# Editing a minibinder against a PAS domain S-box protein

The binder covers a largely hydrophobic surface of β-strands, loops and neighbouring helices on its target, a PAS domain S-box protein from Gammaproteobacteria. It is a 71-residue minibinder with two helices, followed by a short strand that pairs with the target's own strands.

Target sequence: MENVNLPKIMLGTWFWGAGMYGGDQVFGNSISTQDVKEVFKAAVENGLNAFDTATAYGLGASEEILGGLMADYKREDLIISTKFTPQLAEMYDNSVEKMAEASIARFHTDYIDIYWIHNPIESERWVAGLIPLLKAGKVKAVGVSNHNLAEIKRANEVLNAEGFKIDAVQNHFSLLYRSSEKAGILDYCQQNDITFFAYMTFEQRGIEW

Starting binder: SDDDDDDFEEELQEQIEEALKALRILAEALRKSSNGSRSDDDDDDDDDDDEEERIRKVLKIFHIEFFAPPR

Predicted structure:
Amino acid sequence: MENVNLPKIMLGTWFWGAGMYGGDQVFGNSISTQDVKEVFKAAVENGLNAFDTATAYGLGASEEILGGLMADYKREDLIISTKFTPQLAEMYDNSVEKMAEASIARFHTDYIDIYWIHNPIESERWVAGLIPLLKAGKVKAVGVSNHNLAEIKRANEVLNAEGFKIDAVQNHFSLLYRSSEKAGILDYCQQNDITFFAYMTFEQRGIEW
Amino acid sequence: SDDDDDDFEEELQEQIEEALKALRILAEALRKSSNGSRSDDDDDDDDDDDEEERIRKVLKIFHIEFFAPPR
């Protein structure tokens, strides 16, 4: 399967709906619905068209907010990324499919561009659950978030057994400053055509990485 | 090798610069959307201070994820 041509920047929606639905007031200052809409519009108009969320963020509220914003744009002009969160799953064989279908419904669409296993808890089981979604075309690319090198390799082995692969990994930005872990994960990603994304929030003033 | 480290650091710095550019673009959208009065509408205000407040507001909406260079 061809490697997916992934964006260089994704805009994360971690803060949307945390503890609140609607997004305004969530963080102590008024962030109005209009502010979110204007920033989203500016992002898409300037080629920042990749958005990353997760079912865990506000227990689906972040996905619902994103789904509402998506309605004003052609689906093919957006790259939509969300995550299966193991802690929210019942231990059924189809739990990955169920959570993905719920996310797709909240987005009002037919597919997800990038679908992640959010963390390594029971990762082999949940990574195997990505396979029906890939076969059905309901997810275009798959990845693992917050996995270490051994966990990434094992996830990739699970997918390789069915003719698929990990397309991307996502880890905290601080990993880039731990030389042994950096070298191992980045080398593995390069050798296997896996895209590595670093995530972090910018600090107040002085933007820190 | 030292060349590999230099190339990686240079590409990482480019990605950080792209992330900062993205934040400034998004912060400008908040300036245009404002129809509330700012108490300090005099032209003497430092644009960096006003931009910094808008960047902080953008960061309450989005966090940034970026591609780390492989080579």
């Amino acid at each position: 399967m061809e490697n997916v041509n992934l964006p260089k920047i994704m805009l994360g929606t971690w803060f949307w709906g945390a503890g609140m639905y609607g997004g305004d007031q969530v963080f102590g200052n008024s962030i109005s619905t209009q502010d979110v809409k204007e920033v989203f519009k500016a992002a898409v108009e300037n080629g920042l068209n990749a958005f990353d969320t997760a079912t865990a963020y506000g227990l689906g509220a972040s996905e619902e907010i994103l789904g509402g914003l998506m309605a004003d744009y052609k689906r093919e002009d957006l790259i939509i990324s969300t995550k299966f969160t193991p802690q929210l799953a019942e231990m059924y064989d189809n739990s990955v499919e169920k959570m993905a279908e719920a996310s797709i419904a909240r987005f009002h669409t037919d597919y997800i561009d990038i679908y992640w296993i959010h963390n390594p808890i029971e990762s082999e089981r949940w990574v195997a659950g990505l396979i029906p979604l890939l076969k059905a075309g309901k997810v275009k690319a798959v990845g693992v978030s917050n996995h270490n090198l051994a966990e990434i390799k094992r996830a990739n082995e699970v997918l390789n057994a069915e003719g698929f692969k990990i397309d991307a990994v996502q880890n905290h930005f601080s990993l880039l400053y731990r030389s042994s872990e950096k070298a191992g994960i980045l080398d593995y990603c390069q050798q296997n055509d896996i895209t590595f994304f670093a995530y972090m929030t910018f600090e107040q003033r002085g933007i820190e990485w | 090798s030292d060349d590999d480290d230099d190339d990686f650091e240079e590409e990482l710095q480019e990605q950080i610069e792209e992330a900062l550019k993205a934040l400034r673009i998004l912060a400008e959208a908040l300036r245009k959307s404002s129809n509330g009065s700012r108490s300090d509408d005099d032209d003497d205000d430092d644009d960096d201070d006003d931009e910094e407040e808008r960047i902080r507001k953008v960061l309450k909406i989005f966090h940034i994820e970026f591609f780390a260079p492989p080579r």

All structures here are computed, and the effect of each edit is inferred from those predictions rather than measured. Each mutant is built on and compared with the baseline, the best design so far. Edits carry forward only when the mutant becomes the new baseline.

## L12M+K57P

Binder L12, in the first helix, rests against target F173, and binder K57, in the second, against target I31. With L12M+K57P in place, the binder appears in the model to match the baseline, which stays unchanged. Methionine keeps the F173 contact, while proline only grazes I31. This suggests that neither original side chain is essential.

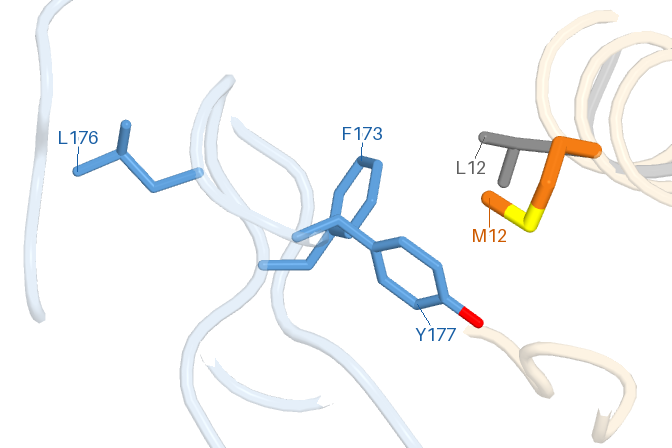
L12M beside target F173, L176 and Y177, with the old side chain gray, the new one orange and target residues blue. These views use one predicted model apiece and draw its polar contacts as dashes; the text follows the consensus of the predictions, so the two can differ.

## P70K

Binder P70 sits in the C-terminal loop against target Q190. Following P70K, the binder is predicted to bind more strongly, and this mutant becomes the baseline. The lysine finds no steady partner, so its own contacts do not explain the gain. Elsewhere, binder I64 forms a backbone hydrogen bond with target M200. Removing the rigid proline may let the strand settle differently.

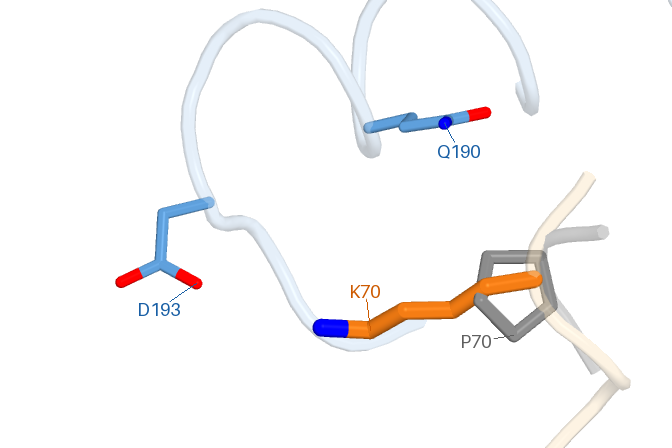
P70K with target Q190 and D193.

## E65Q

On the binder's strand, E65 pairs with the backbone of target M10, touches Y199, hydrogen-bonds to Q170 and lies close to the like-charged D52. If E65Q is applied, predicted binding stays about flat, and the edit is set aside. Glutamine replaces the repulsion with a hydrogen bond to D52, but the Q170 bond and the I64–M200 backbone bond disappear. The gains and losses may cancel.

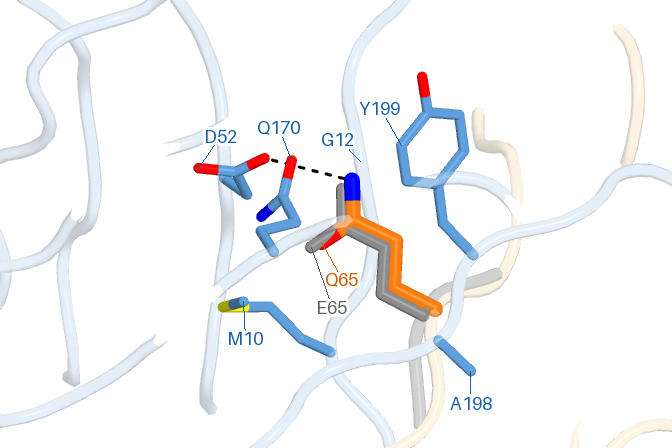
E65Q among target M10, D52, Q170 and Y199.

## L59F+E65Q

Binder L59, in the second helix, leans on target F202, while binder E65 lies by target M10, D52, Q170 and Y199. The predicted affinity of L59F+E65Q trails the baseline's by a wide margin. Glutamine hydrogen-bonds to both D52 and Q170, but phenylalanine hardly reaches F202. Since E65Q alone is neutral, suspicion falls on the bulkier ring at 59 or on the combination.

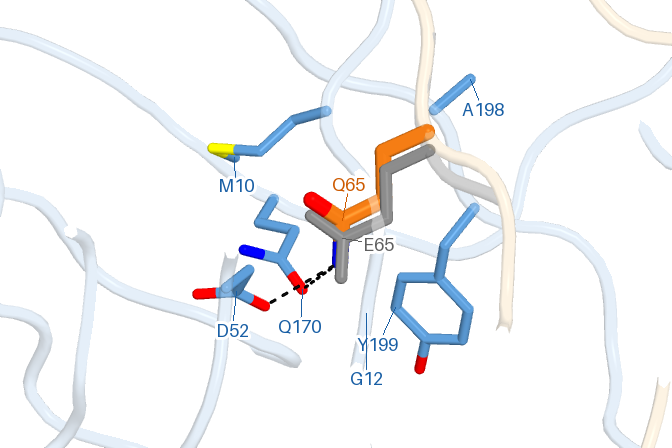
The E65Q edit of L59F+E65Q, with target M10, D52, Q170 and Y199.

## F66Y

Binder F66 pairs with the backbone of target A198, and its ring lies against F173, A198 and M200. By the model's reckoning, F66Y is a weaker binder than the baseline. Tyrosine keeps A198 but loses F173 and M200, and the I64–M200 backbone bond goes too. The added hydroxyl may be awkward where this ring supplies the hydrophobic contact with F173.

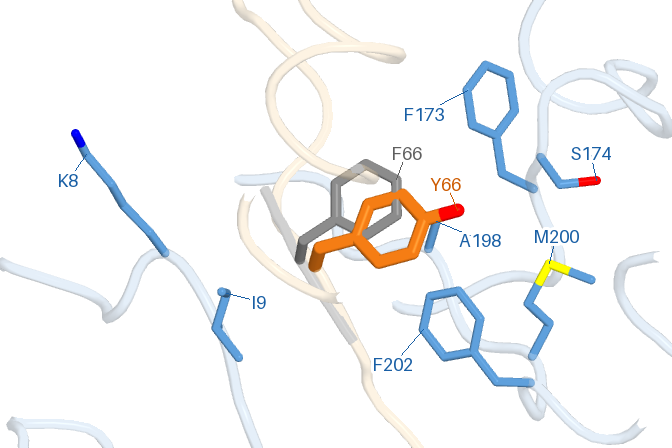
F66Y with target F173, A198 and M200.

## H63L

Binder H63, on the strand, pairs with the backbone of target G12 and lies against W14. Given H63L, the binder will likely bind worse, according to the prediction. Leucine keeps the G12 pairing but trades W14 for target Y199 and T201, and the I64–M200 backbone bond is lost. A flat, polar ring seems to suit this spot better than a branched aliphatic group.

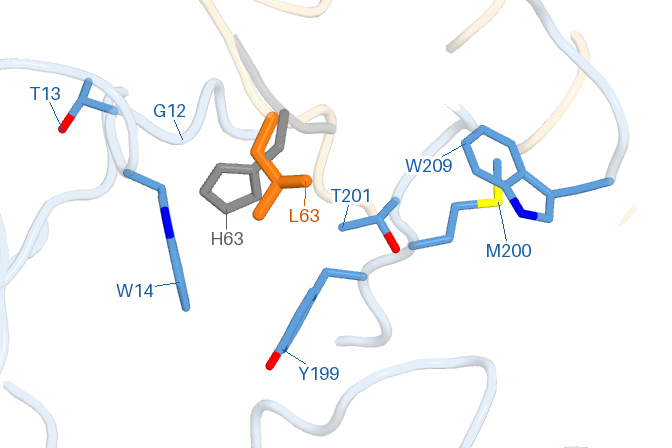
H63L with target G12, W14, Y199 and T201.

## E18N+I64V

Binder E18, in the first helix, touches target K8. Binder I64, on the strand, contacts target F202 and hydrogen-bonds to the M200 backbone. With E18N+I64V in place, the modelled binder appears to underperform the baseline. Asparagine leaves K8 and only brushes target I9, while valine keeps F202 without the M200 bond. Both side chains are shorter, and either could account for the loss.

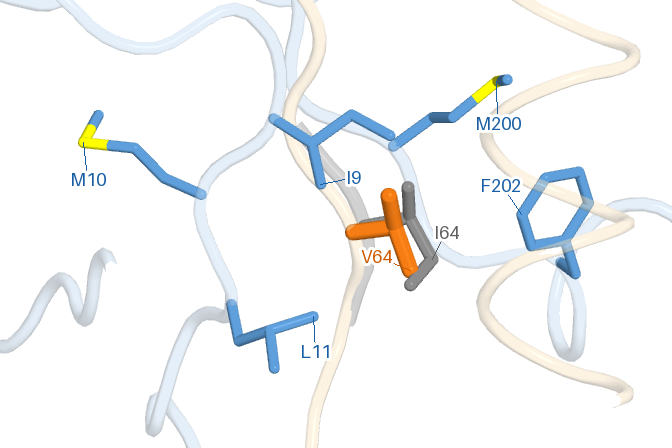
The I64V edit of E18N+I64V, with target L11, M200 and F202.

## F67E+A68V

At the end of the binder's strand, F67 touches target L6, T195 and F197 and pairs with the K8 backbone. Binder A68, just beyond, pairs with and touches target F196. Following F67E+A68V, the binder is expected to bind more strongly, and this mutant becomes the baseline.

Both backbone pairings survive. Glutamate forms a salt bridge with K8 while still lying along T195 and F197, and the larger valine reaches target F173 and L186 as well as F196. Charge complementarity and fuller hydrophobic packing are both plausible causes, and neither edit is tested alone. Binder E9 also gains a salt bridge with target R178, but that appears in weaker mutants too.

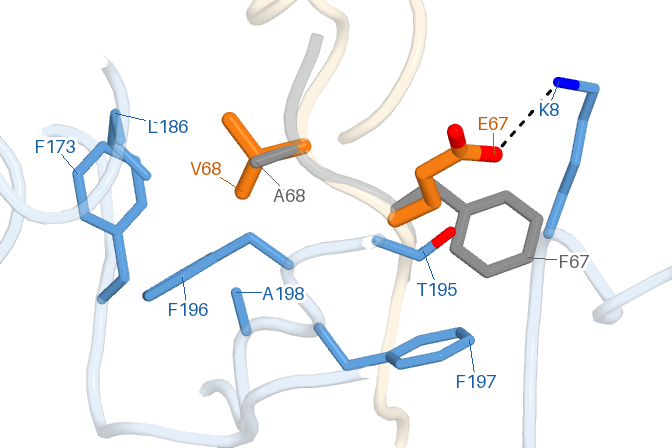
F67E+A68V with target K8, F173, L186, T195, F196 and F197.

## F66Y

In the current baseline, binder F66 touches target A198 and M200, but no longer F173. If F66Y is applied here, computed binding holds roughly level, so F66 is retained. Tyrosine keeps the A198 pairing and exchanges M200 for target T201. With binder V68 now covering F173, the ring may have less to lose than it did earlier.

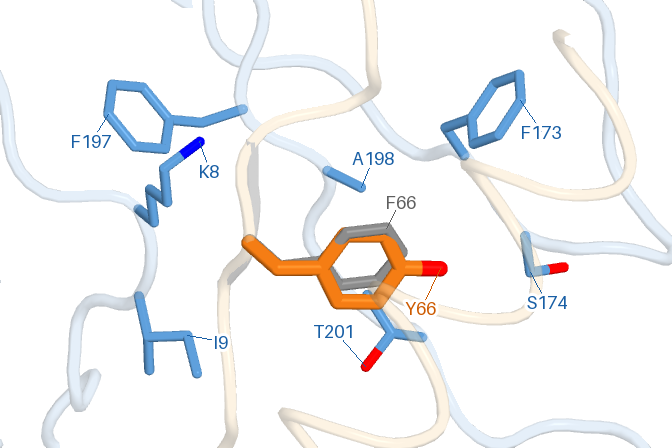
F66Y on the current baseline, with target F173, A198 and T201.

## I16Q

Binder I16, in the first helix, sits against target L175. The modelled affinity of I16Q falls below the baseline's. Glutamine makes only a glancing contact with L175, probably because a polar amide is a poor substitute for isoleucine against a leucine side chain.

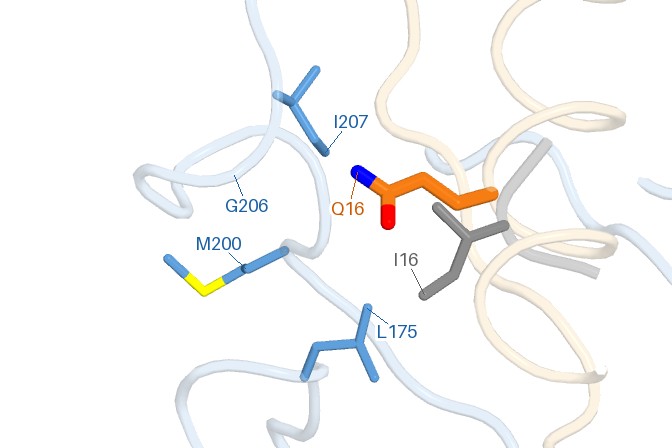
I16Q with target L175, M200 and I207.

## K60R

Binder K60, in the second helix, lies along target F27 and I31 and hydrogen-bonds to S30. By the model's reckoning, K60R is about as good a binder as the baseline, which keeps its lysine. Arginine holds on to S30 and I31 but not F27. Either long, positively charged side chain seems to serve.

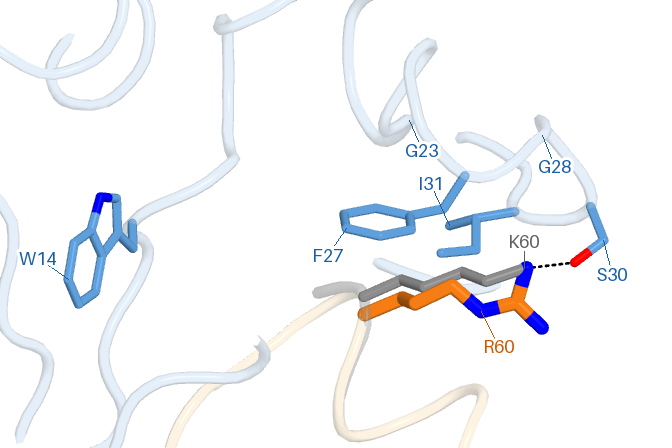
K60R with target F27, S30 and I31.

## L59F+H63L

Binder L59 touches target F202, and its backbone hydrogen-bonds to W14. Binder H63 contacts target G12 and W14, and now has an extra hydrogen bond to the G12 backbone. Given L59F+H63L, the binder is predicted to bind worse. Phenylalanine loses both of leucine's interactions and only skims target F15 and Q204. The new leucine at 63 touches W14 and F15 and keeps the strand pairing, but lacks the extra bond. Either edit could contribute.

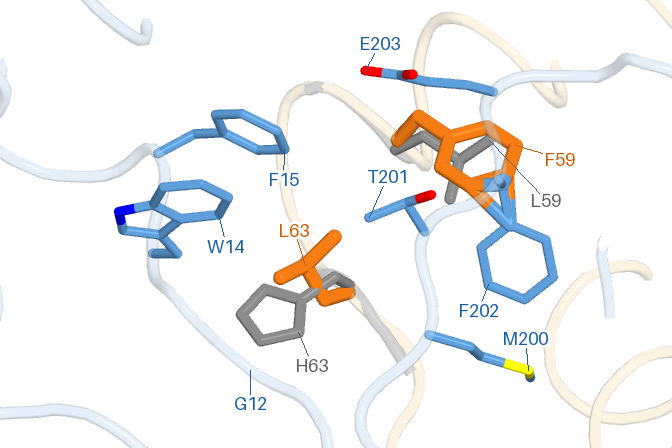
L59F+H63L with target G12, W14, F15 and F202.

## L59F

Here only binder L59 changes, with its contact to target F202 and its backbone bond to W14. With L59F in place, the binder appears in the prediction to fall short of the baseline. The ring does reach F202, but the W14 bond is gone. The extra bulk may shift the helix end out of position, which would also fit the earlier mutants carrying this edit.

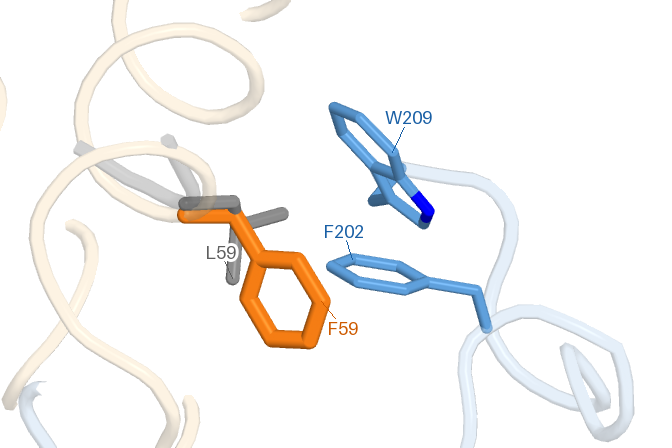
L59F with target F202 and W209.

## F62G

Binder F62, in the loop before the strand, nestles among target L11, T13, W16, V39 and F51. Following F62G, the binder is modelled to bind more weakly. Glycine barely meets the surrounding surface, and binder L26, K60 and I61 lose their contacts with target A42, I31 and V36, respectively. The ring probably both fills this hydrophobic pocket and steadies its neighbours.

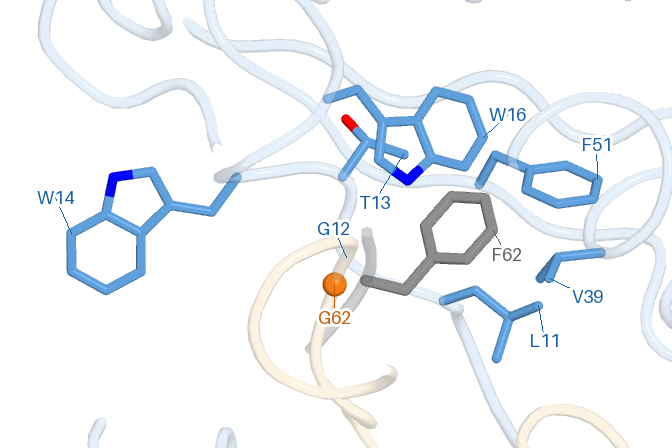
F62G with target L11, T13, W16, V39 and F51.

## L59F+K60R

Binder L59 engages target F202 and the W14 backbone, and the adjacent K60 engages target F27, S30 and I31. If L59F+K60R is applied, predicted binding goes down. Phenylalanine again touches F202 without the W14 bond, and arginine retains only I31. Because K60R alone is neutral and L59F alone is predicted to weaken binding, L59F is the likelier cause.

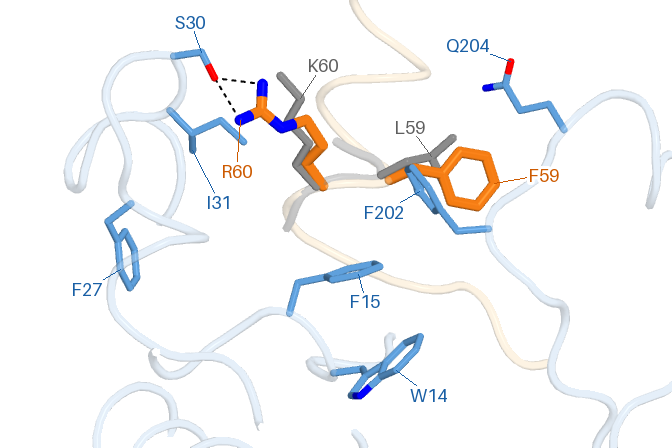
L59F+K60R with target W14, F27, S30, I31 and F202.

## K60R+F66Y

Binder K60 contacts target F27, S30 and I31, and binder F66 contacts target A198 and M200. The computed affinity of K60R+F66Y roughly equals the baseline's, so neither edit is kept. Arginine retains F27 and I31 without the S30 bond. Tyrosine trades M200 for target W209, hydrogen-bonding to its backbone. The new contacts bring no evident gain, in line with each edit alone on this baseline.

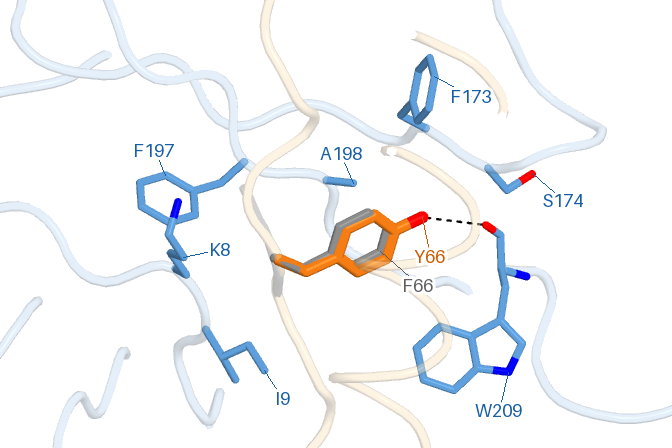
The F66Y edit of K60R+F66Y, with target F173, A198 and W209.

## P70K+F67E+A68V

The best design overall carries P70K+F67E+A68V. It is predicted to bind far better than the starting design, with a confidently modelled interface. In this structure, binder K70 does find partners, touching target Q190 and forming a salt bridge with D193.

Final binder: SDDDDDDFEEELQEQIEEALKALRILAEALRKSSNGSRSDDDDDDDDDDDEEERIRKVLKIFHIEFEVPKR

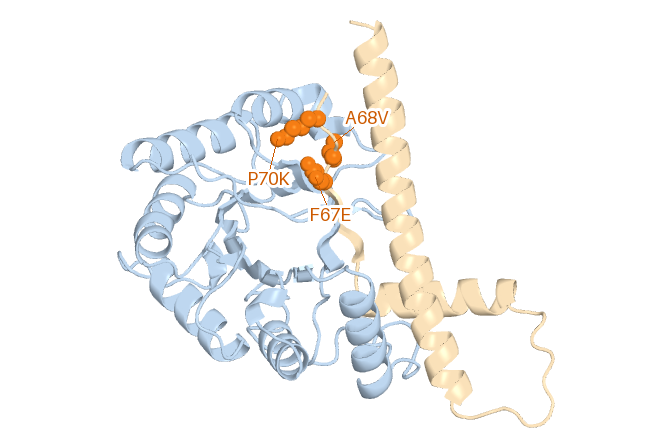
The whole final complex, with the target pale blue, the binder pale orange and side chains that differ from the start as orange spheres.

## What the target wants from a binder

The predictions favor a binder whose strand and adjoining loop pair with the target backbone at K8, M10, G12, F196 and A198, supported by hydrophobic side chains of the right size. On the binder, that means phenylalanine at 62 for the pocket around target W16 and F51, leucine at 59 beside target F202, and isoleucine at 16 against target L175. Histidine is preferred at 63, by target G12 and W14. Binder L26 and I61 also cover the patch around target V39, though neither is varied.

Toward the binder's C-terminus, the predictions favor lysine over proline at 70. They also favor glutamate at 67, facing target K8, together with valine at 68, against target F173, L186 and F196.

Binder position 60 accepts lysine or arginine, 65 accepts glutamate or glutamine, and L12M+K57P is tolerated. Tyrosine at 66 is neutral with F67E+A68V present and unfavorable without them. The predictions argue against phenylalanine at 59, glycine at 62, leucine at 63, glutamine at 16 and the E18N+I64V pair.